# Designing a minibinder against Peptoniphilus GrdX

Target, the GrdX protein of Peptoniphilus (possibly a single domain): MKELLLLTNNPRFDNQKFDKVEVKFYNESGYLEMFYKVRDLLHLNYKLLTHPLYGNFRPRDTLFRSFIVEKQDKIDLDSIELIEGAIKRAEHAFNEQSPRHMTESIISDLSEIDMELILPVLNNL

Starting binder: SKFSKAMQSFPNEPMMVLLVNLLFLFFDKGMSPEEAIKRLEKDYPDFIDDVTPEEYEEVKKEFRKIIQ

This is the structural model for those sequences.
Amino acid sequence: MKELLLLTNNPRFDNQKFDKVEVKFYNESGYLEMFYKVRDLLHLNYKLLTHPLYGNFRPRDTLFRSFIVEKQDKIDLDSIELIEGAIKRAEHAFNEQSPRHMTESIISDLSEIDMELILPVLNNL
Amino acid sequence: SKFSKAMQSFPNEPMMVLLVNLLFLFFDKGMSPEEAIKRLEKDYPDFIDDVTPEEYEEVKKEFRKIIQ
Repeated sequence: MKELLLLTNNPRFDNQKFDKVEVKFYNESGYLEMFYKVRDLLHLNYKLLTHPLYGNFRPRDTLFRSFIVEKQDKIDLDSIELIEGAIKRAEHAFNEQSPRHMTESIISDLSEIDMELILPVLNNL
Repeated sequence: SKFSKAMQSFPNEPMMVLLVNLLFLFFDKGMSPEEAIKRLEKDYPDFIDDVTPEEYEEVKKEFRKIIQ
């Protein structure tokens, strides 16, 4: 059995069950905090199955990040390179500009769009 | 997918994000094209300000082309 995790700050995944995948929902974790959480797991031999910057959204254009990771027997260096590049880009973006003001309407839209981006990956595992 | 169309239409991320949201409002929320544009202008003005007026017109033109 492969150990597969979905790490997400998107509440639309809370209390959902997916075959073969354990959901780890992080209420109130920010966009960048999610990258740090994933990086920690990659150093515990998890492999990224999702690109950290999926959907081509810039770091300021969404609040939500969802990562599918799979436990490996050794460190996956390609995953480390991907997450470090994404962290560098996200840190730069947030250092350059203040966070956008997002209404509940925008937050709701973005959370649903995020789920639509991730569900096809989940369904192909 | 419908979001793949937006990524193919505009490699420029600010334009792509606006198109993604219009397609979402049309296909997933069931808004007419005019309602979707009105909603975007009402709720997403900060995102619209990331592009030039000419770029925004191109986004709306591409949106209407895709949903025909």

All structures and effects on binding come from a model that predicts complexes and rates their interfaces; nothing is measured.

## Round 1

Problem: The starting binder is the first reference, the design to beat. Its Phe47, in helix 4, rests against target Asp61, Arg100 and Met102. What does changing phenylalanine 47 to valine do?

Solution: Computed binding goes down sharply, and the model cannot place the binder confidently. Valine is probably too short to cover the surface the ring spans.

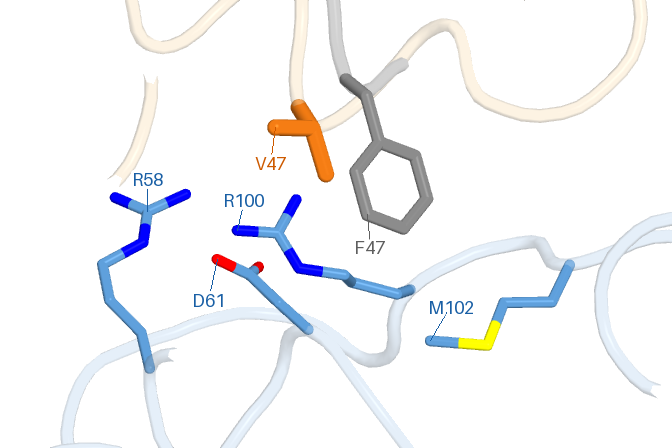
Phenylalanine 47 to valine near target Asp61, Arg100 and Met102, with the old side chain gray, the new one orange and target residues blue. In every panel, a dashed line is a polar contact in that particular model; the description keeps to bonds found in a majority of the models.

## Round 2

Problem: Binder Val20 (helix 2) touches target Ile113, while binder Arg39 (helix 3) hydrogen-bonds to target Ser105 and pairs with Asp109. What follows from changing valine 20 to alanine and arginine 39 to lysine?

Solution: The pair comes out far behind in the prediction, with no reliable pose. Lost hydrophobic bulk or lysine's more limited hydrogen bonding could be responsible.

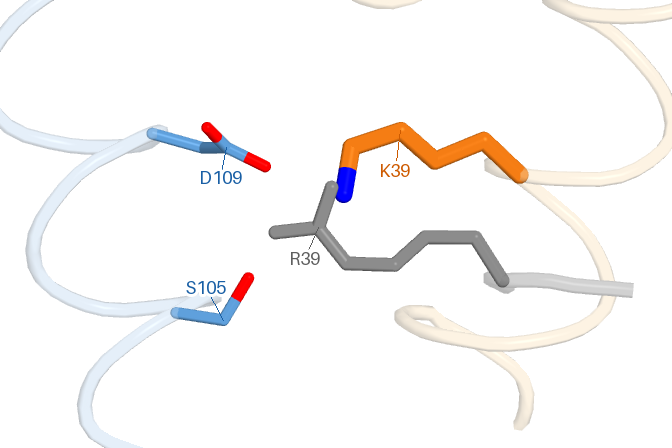
Arginine 39 to lysine, beside target Ser105 and Asp109.

## Round 3

Problem: In helix 2, binder Val17 contacts target Phe57 and Asp61. How does valine 17 to proline fare?

Solution: It is predicted to impair binding severely, leaving the placement uncertain. Proline lacks a backbone amide hydrogen and may distort the helix.

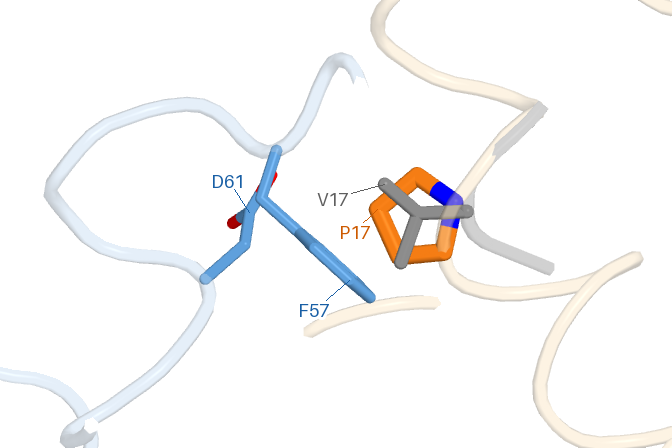
Valine 17 to proline, with target Phe57 and Asp61.

## Round 4

Problem: Binder Phe3 (helix 1) lies against target Ile113, Glu116 and Leu117. Binder Asp50 (helix 4) forms salt bridges with target Arg58 and Arg100. What about phenylalanine 3 to leucine with aspartate 50 to glycine?

Solution: The modelled interaction gets much weaker, and no convincing complex emerges. Glycine removes a charge and may loosen the helix, though the smaller leucine could also contribute.

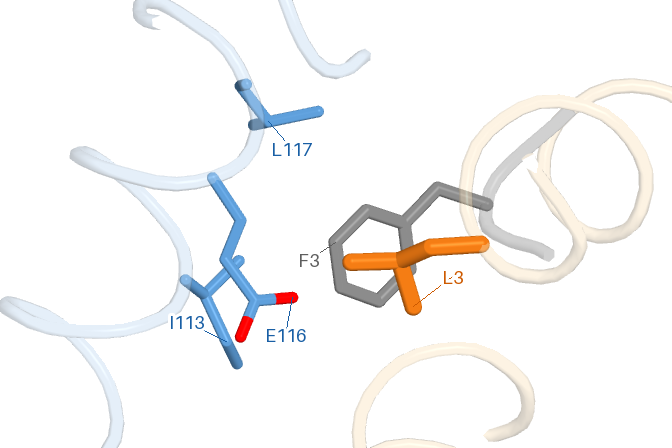
Phenylalanine 3 to leucine, near target Ile113, Glu116 and Leu117.

## Round 5

Problem: Besides pairing with target Arg58 and Arg100, binder Asp50 sits near the like-charged target Asp61. What happens on changing aspartate 50 to glutamine?

Solution: The variant is far inferior by the score and has no dependable pose. Attraction to the arginines apparently outweighs any repulsion that a neutral side chain relieves.

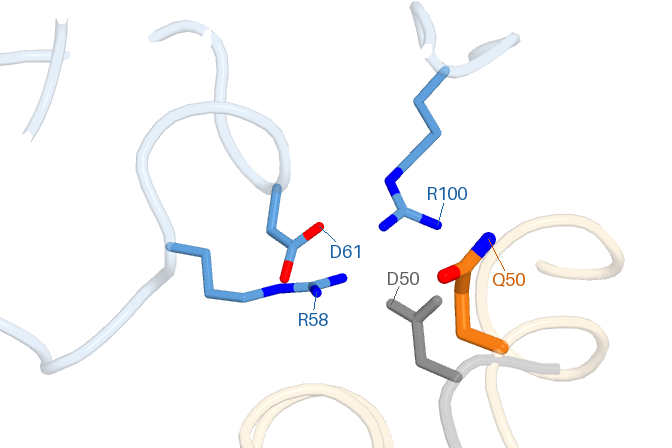
Aspartate 50 to glutamine, among target Arg58, Asp61 and Arg100.

## Round 6

Problem: Binder Val20 meets target Ile113, and binder Asp43 (helix 3) hydrogen-bonds to target Ser105. How do valine 20 to tryptophan and aspartate 43 to glutamate perform together?

Solution: Computed binding drops steeply, and the docking becomes uncertain. Tryptophan may crowd the interface, or the longer glutamate may misalign the hydrogen bond.

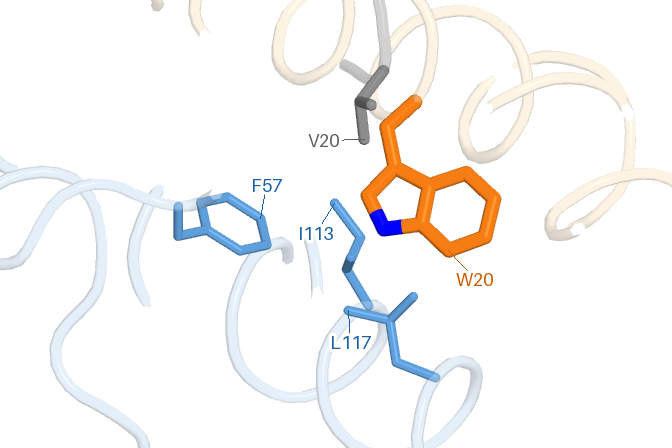
Valine 20 to tryptophan, with target Phe57, Ile113 and Leu117.

## Round 7

Problem: Binder Pro14 begins helix 2 against target Arg58, while binder Asp43 bonds to target Ser105. What comes of proline 14 to glutamine plus aspartate 43 to glutamine?

Solution: This design falls far behind in the prediction, without a trustworthy pose. Losing proline's rigidity or aspartate's charged hydrogen-bond acceptor might matter, but the effects cannot be separated.

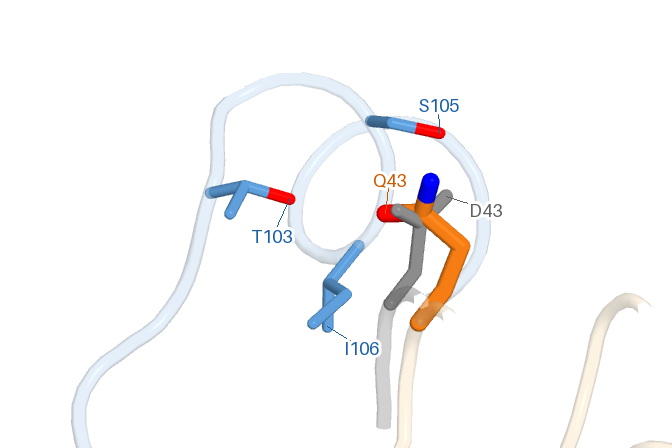
Aspartate 43 to glutamine, beside target Thr103, Ser105 and Ile106.

## Round 8

Problem: Binder Glu13, in a loop, touches target Arg58 and pairs with Arg89. Binder Phe47 covers target Asp61, Arg100 and Met102. What results from glutamate 13 to tryptophan and phenylalanine 47 to aspartate?

Solution: Together they are predicted to impair binding greatly, and the model settles on no clear arrangement. Giving up a salt bridge, an aromatic contact or both is the likely cost.

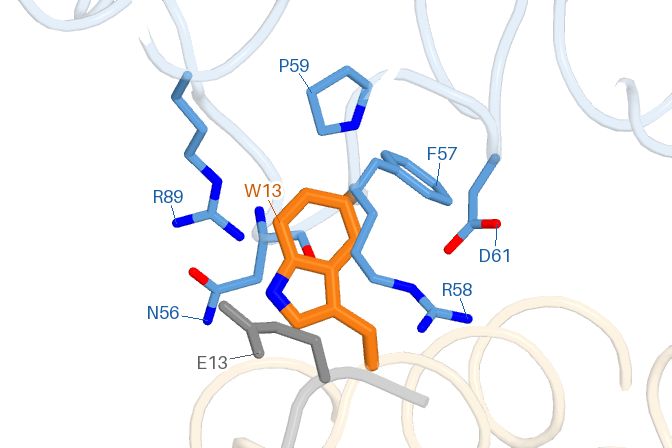
Glutamate 13 to tryptophan, near target Asn56, Arg58 and Arg89.

## Round 9

Problem: Binder Phe47 touches the target's positive Arg100 as well as Asp61 and Met102. What does phenylalanine 47 to glutamate do?

Solution: The modelled interaction becomes far weaker, with no secure placement. Any attraction to Arg100 seems unable to offset the lost ring and possible repulsion from Asp61.

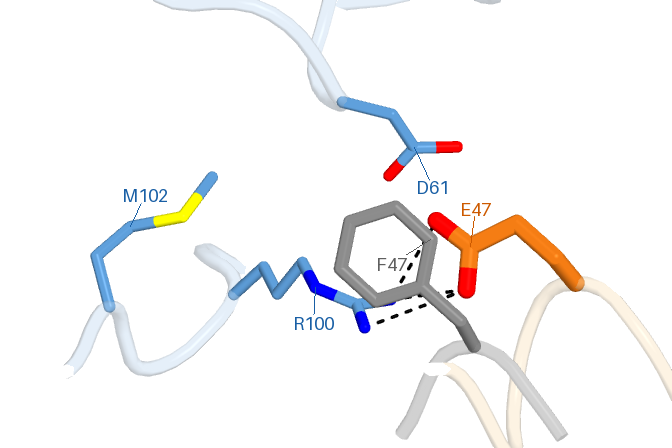
Phenylalanine 47 to glutamate, with target Asp61, Arg100 and Met102.

## Round 10

Problem: The binder's loop residue Tyr44 leans on target Ile106 and Asp109, hydrogen-bonding to the latter. How does tyrosine 44 to serine fare?

Solution: By the score it is greatly inferior, and its pose is doubtful. Serine keeps a hydroxyl but presumably lacks the reach and packing surface of the ring.

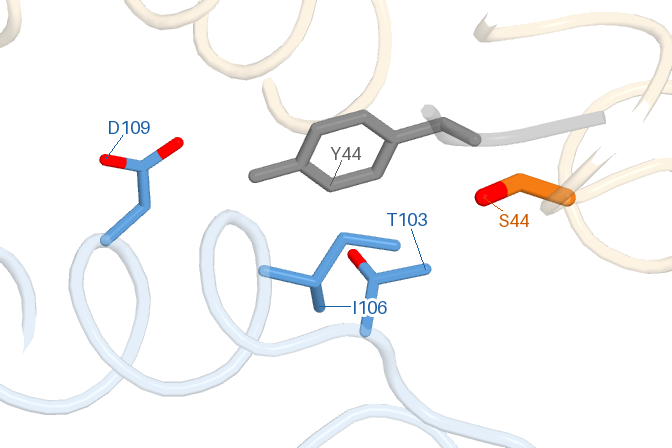
Tyrosine 44 to serine, near target Thr103, Ile106 and Asp109.

## Round 11

Problem: Binder Asp50 bridges target Arg58 and Arg100, close to Asp61. What follows from changing aspartate 50 to arginine?

Solution: Computed binding goes far down, and no credible complex forms. The reversed charge probably turns attraction to the target's arginines into repulsion.

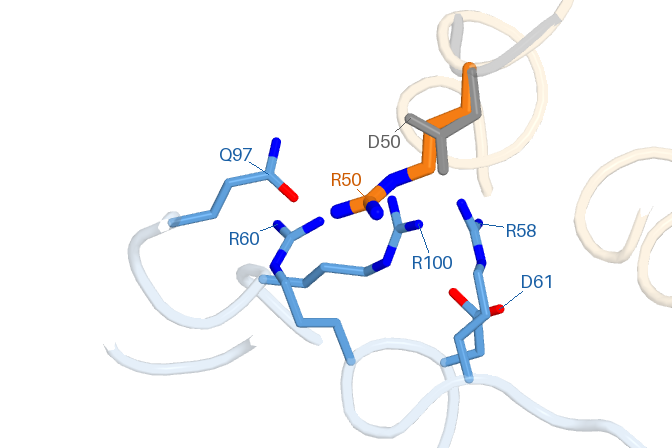
Aspartate 50 to arginine, laid onto the earlier design's pose, with target Arg58, Arg60, Asp61 and Arg100.

## Round 12

Problem: The reference is still the starting binder, with Phe47 against target Asp61, Arg100 and Met102. What does phenylalanine 47 to tyrosine do?

Solution: It is predicted to improve binding and becomes the reference. Tyr47 still touches target Asp61 and Arg100, loses Met102, and hydrogen-bonds to the Asp61 backbone. The hydroxyl likely adds a polar anchor while the ring preserves packing.

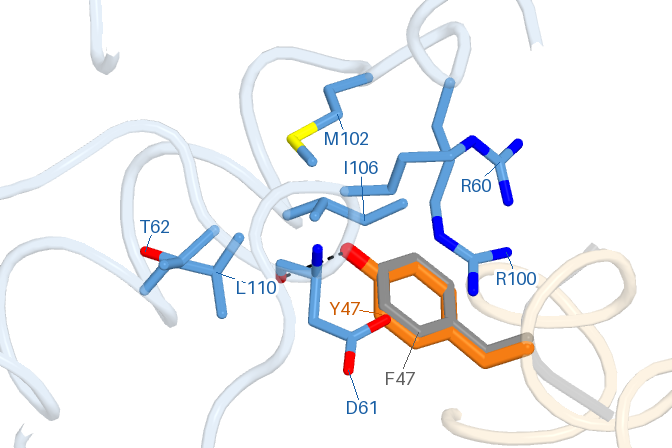
Phenylalanine 47 to tyrosine, among target Asp61, Arg100, Met102 and Ile106.

## Round 13

Problem: Binder Asp28, in helix 2, sits near the similarly negative target Glu116. What happens on changing aspartate 28 to histidine?

Solution: The variant comes out far behind in the prediction and is dropped. His28 touches target Glu116 and binder Met7 reaches target Leu117. However, binder Lys2 loses its salt bridge to Glu116, and binder Phe3 leaves target Ile113 and Glu116. Helix 1 appears disturbed, though these contacts do not clearly explain so large a loss.

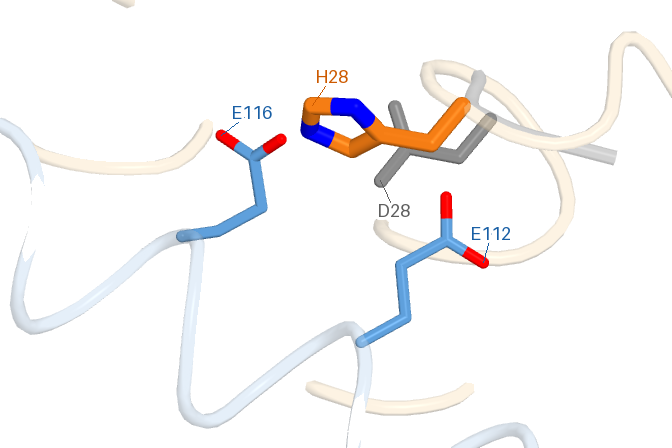
Aspartate 28 to histidine, beside target Glu112 and Glu116.

## Round 14

Problem: In helix 2, binder Phe24 lies on target Asp109, Glu112 and Ile113, while binder Phe26 has no consistent target contact. What about phenylalanine 24 to arginine with phenylalanine 26 to tyrosine?

Solution: The modelled interaction gets stronger, and both changes join the reference. Arg24 forms a salt bridge with target Glu116, and Tyr26 touches and hydrogen-bonds to target Asp109. The pose shifts: binder Leu18 now meets target Phe57, while binder Lys2 lets go of Glu116. Both new side chains plausibly suit this acidic target helix, but neither can be credited alone.

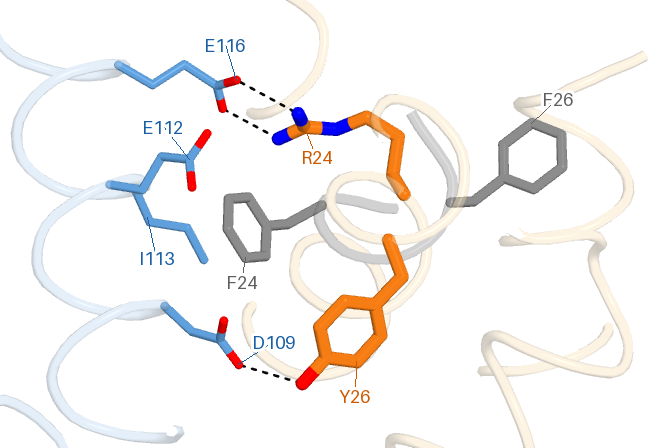
Phenylalanine 24 to arginine and phenylalanine 26 to tyrosine, with target Asp109, Glu112, Ile113 and Glu116.

## Round 15

Problem: Binder Pro14 now contacts target Asn56 and Arg58. How does proline 14 to glutamate perform?

Solution: Computed binding is about the same, so the reference stands. Glu14 keeps both contacts and pairs with target Arg89, but binder Phe3 loses target Gly55, Ile113 and Leu117. Gain and loss may cancel.

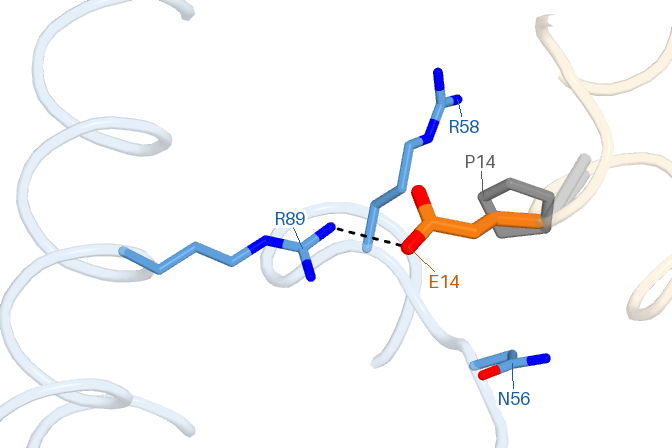
Proline 14 to glutamate, near target Asn56, Arg58 and Arg89.

## Round 16

Problem: In helix 1, binder Phe3 touches target Gly55, Phe57, Ile113 and Leu117, and binder Met7 grazes target Asn56. What comes of phenylalanine 3 to isoleucine plus methionine 7 to leucine?

Solution: The pair is roughly level by the score and is not kept. Ile3 retains only Leu117, while Leu7 settles against Asn56, perhaps compensating for the smaller side chain at position 3.

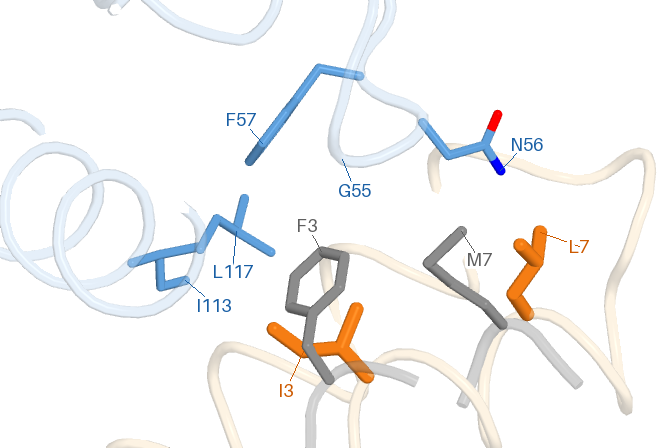
Phenylalanine 3 to isoleucine and methionine 7 to leucine, with target Gly55, Asn56, Phe57, Ile113 and Leu117.

## Round 17

Problem: In the current reference, binder Val17 makes no lasting contact with the target. What does valine 17 to glutamine do?

Solution: Computed binding goes up, making this the reference. Gln17 rests against target Asn56 and hydrogen-bonds to it, suggesting that the longer, polar side chain reaches a partner valine cannot. Helix 1 contacts also rearrange, with binder Met7 gaining target Gly55 and Leu117.

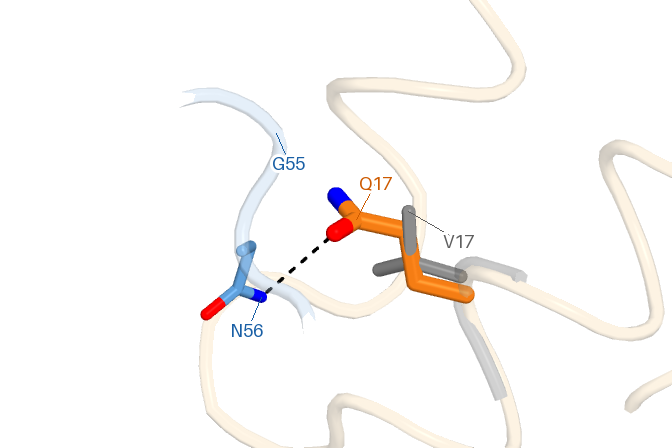
Valine 17 to glutamine, beside target Gly55 and Asn56.

## Round 18

Problem: In helix 2, binder Pro14 sits against target Asn56 and Arg58, and binder Asn21 just brushes target Ile113. How do proline 14 to glycine and asparagine 21 to leucine fare?

Solution: They are predicted to impair binding heavily and are discarded. In a shifted pose, Gly14 only skims target Arg58, Leu21 hardly reaches target Phe57 and Leu110, and binder Phe3 loses target Glu116 and Leu117. Glycine's missing side chain or leucine's different shape might unsettle the fit.

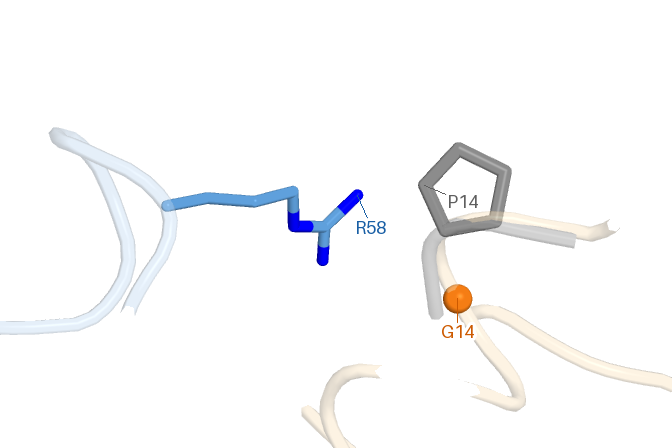
Proline 14 to glycine near target Arg58, with the old binder laid onto the new pose.

## The resulting design and its lessons

The best design comes from round 17 and is far superior to the start by the score, with a confidently predicted interface. It carries valine 17 to glutamine, phenylalanine 24 to arginine, phenylalanine 26 to tyrosine and phenylalanine 47 to tyrosine.

Final binder: SKFSKAMQSFPNEPMMQLLVNLLRLYFDKGMSPEEAIKRLEKDYPDYIDDVTPEEYEEVKKEFRKIIQ

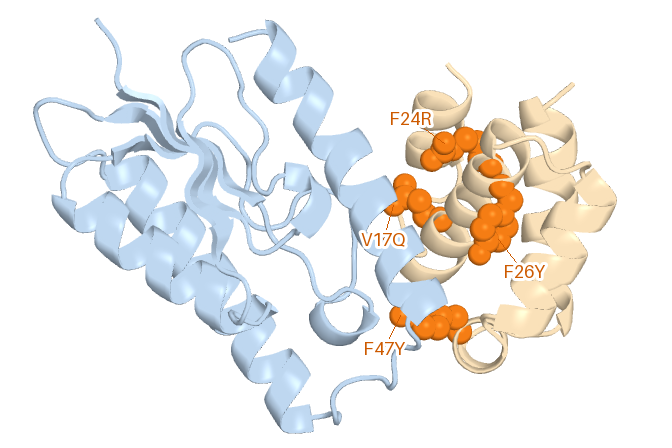
The whole final complex, with the target pale blue, the binder pale orange and side chains that differ from the start as orange spheres.

The predictions favor a binder that matches two oppositely charged target regions. Facing target Arg58, Arg60 and Arg100, they favor a negative residue at binder position 50 and an aromatic ring at 47, preferably tyrosine, which bonds to the target's Asp61 backbone.

Along the target's acidic helix, they favor binder Tyr44 and the combination of Arg24 and Tyr26, which supply hydrogen bonds to target Asp109 and a salt bridge to Glu116. Binder Lys29 pairs with target Glu112, while binder Leu18, Leu22 and Leu25 provide packing, though these positions go untested. Near target Asn56, a polar amide is preferred at binder position 17, and positions 3 and 7 tolerate another hydrophobic pair.

The predictions argue against neutralizing or reversing binder Asp50, removing the rings at 44 or 47, and placing proline at 17 or histidine at 28. Relieving an apparent charge repulsion is therefore no guarantee of a computed gain. Changes at binder positions 13, 20, 21, 39 and 43, and glycine or glutamine at 14, appear only in losing pairs, so they call for caution without being individually ruled out.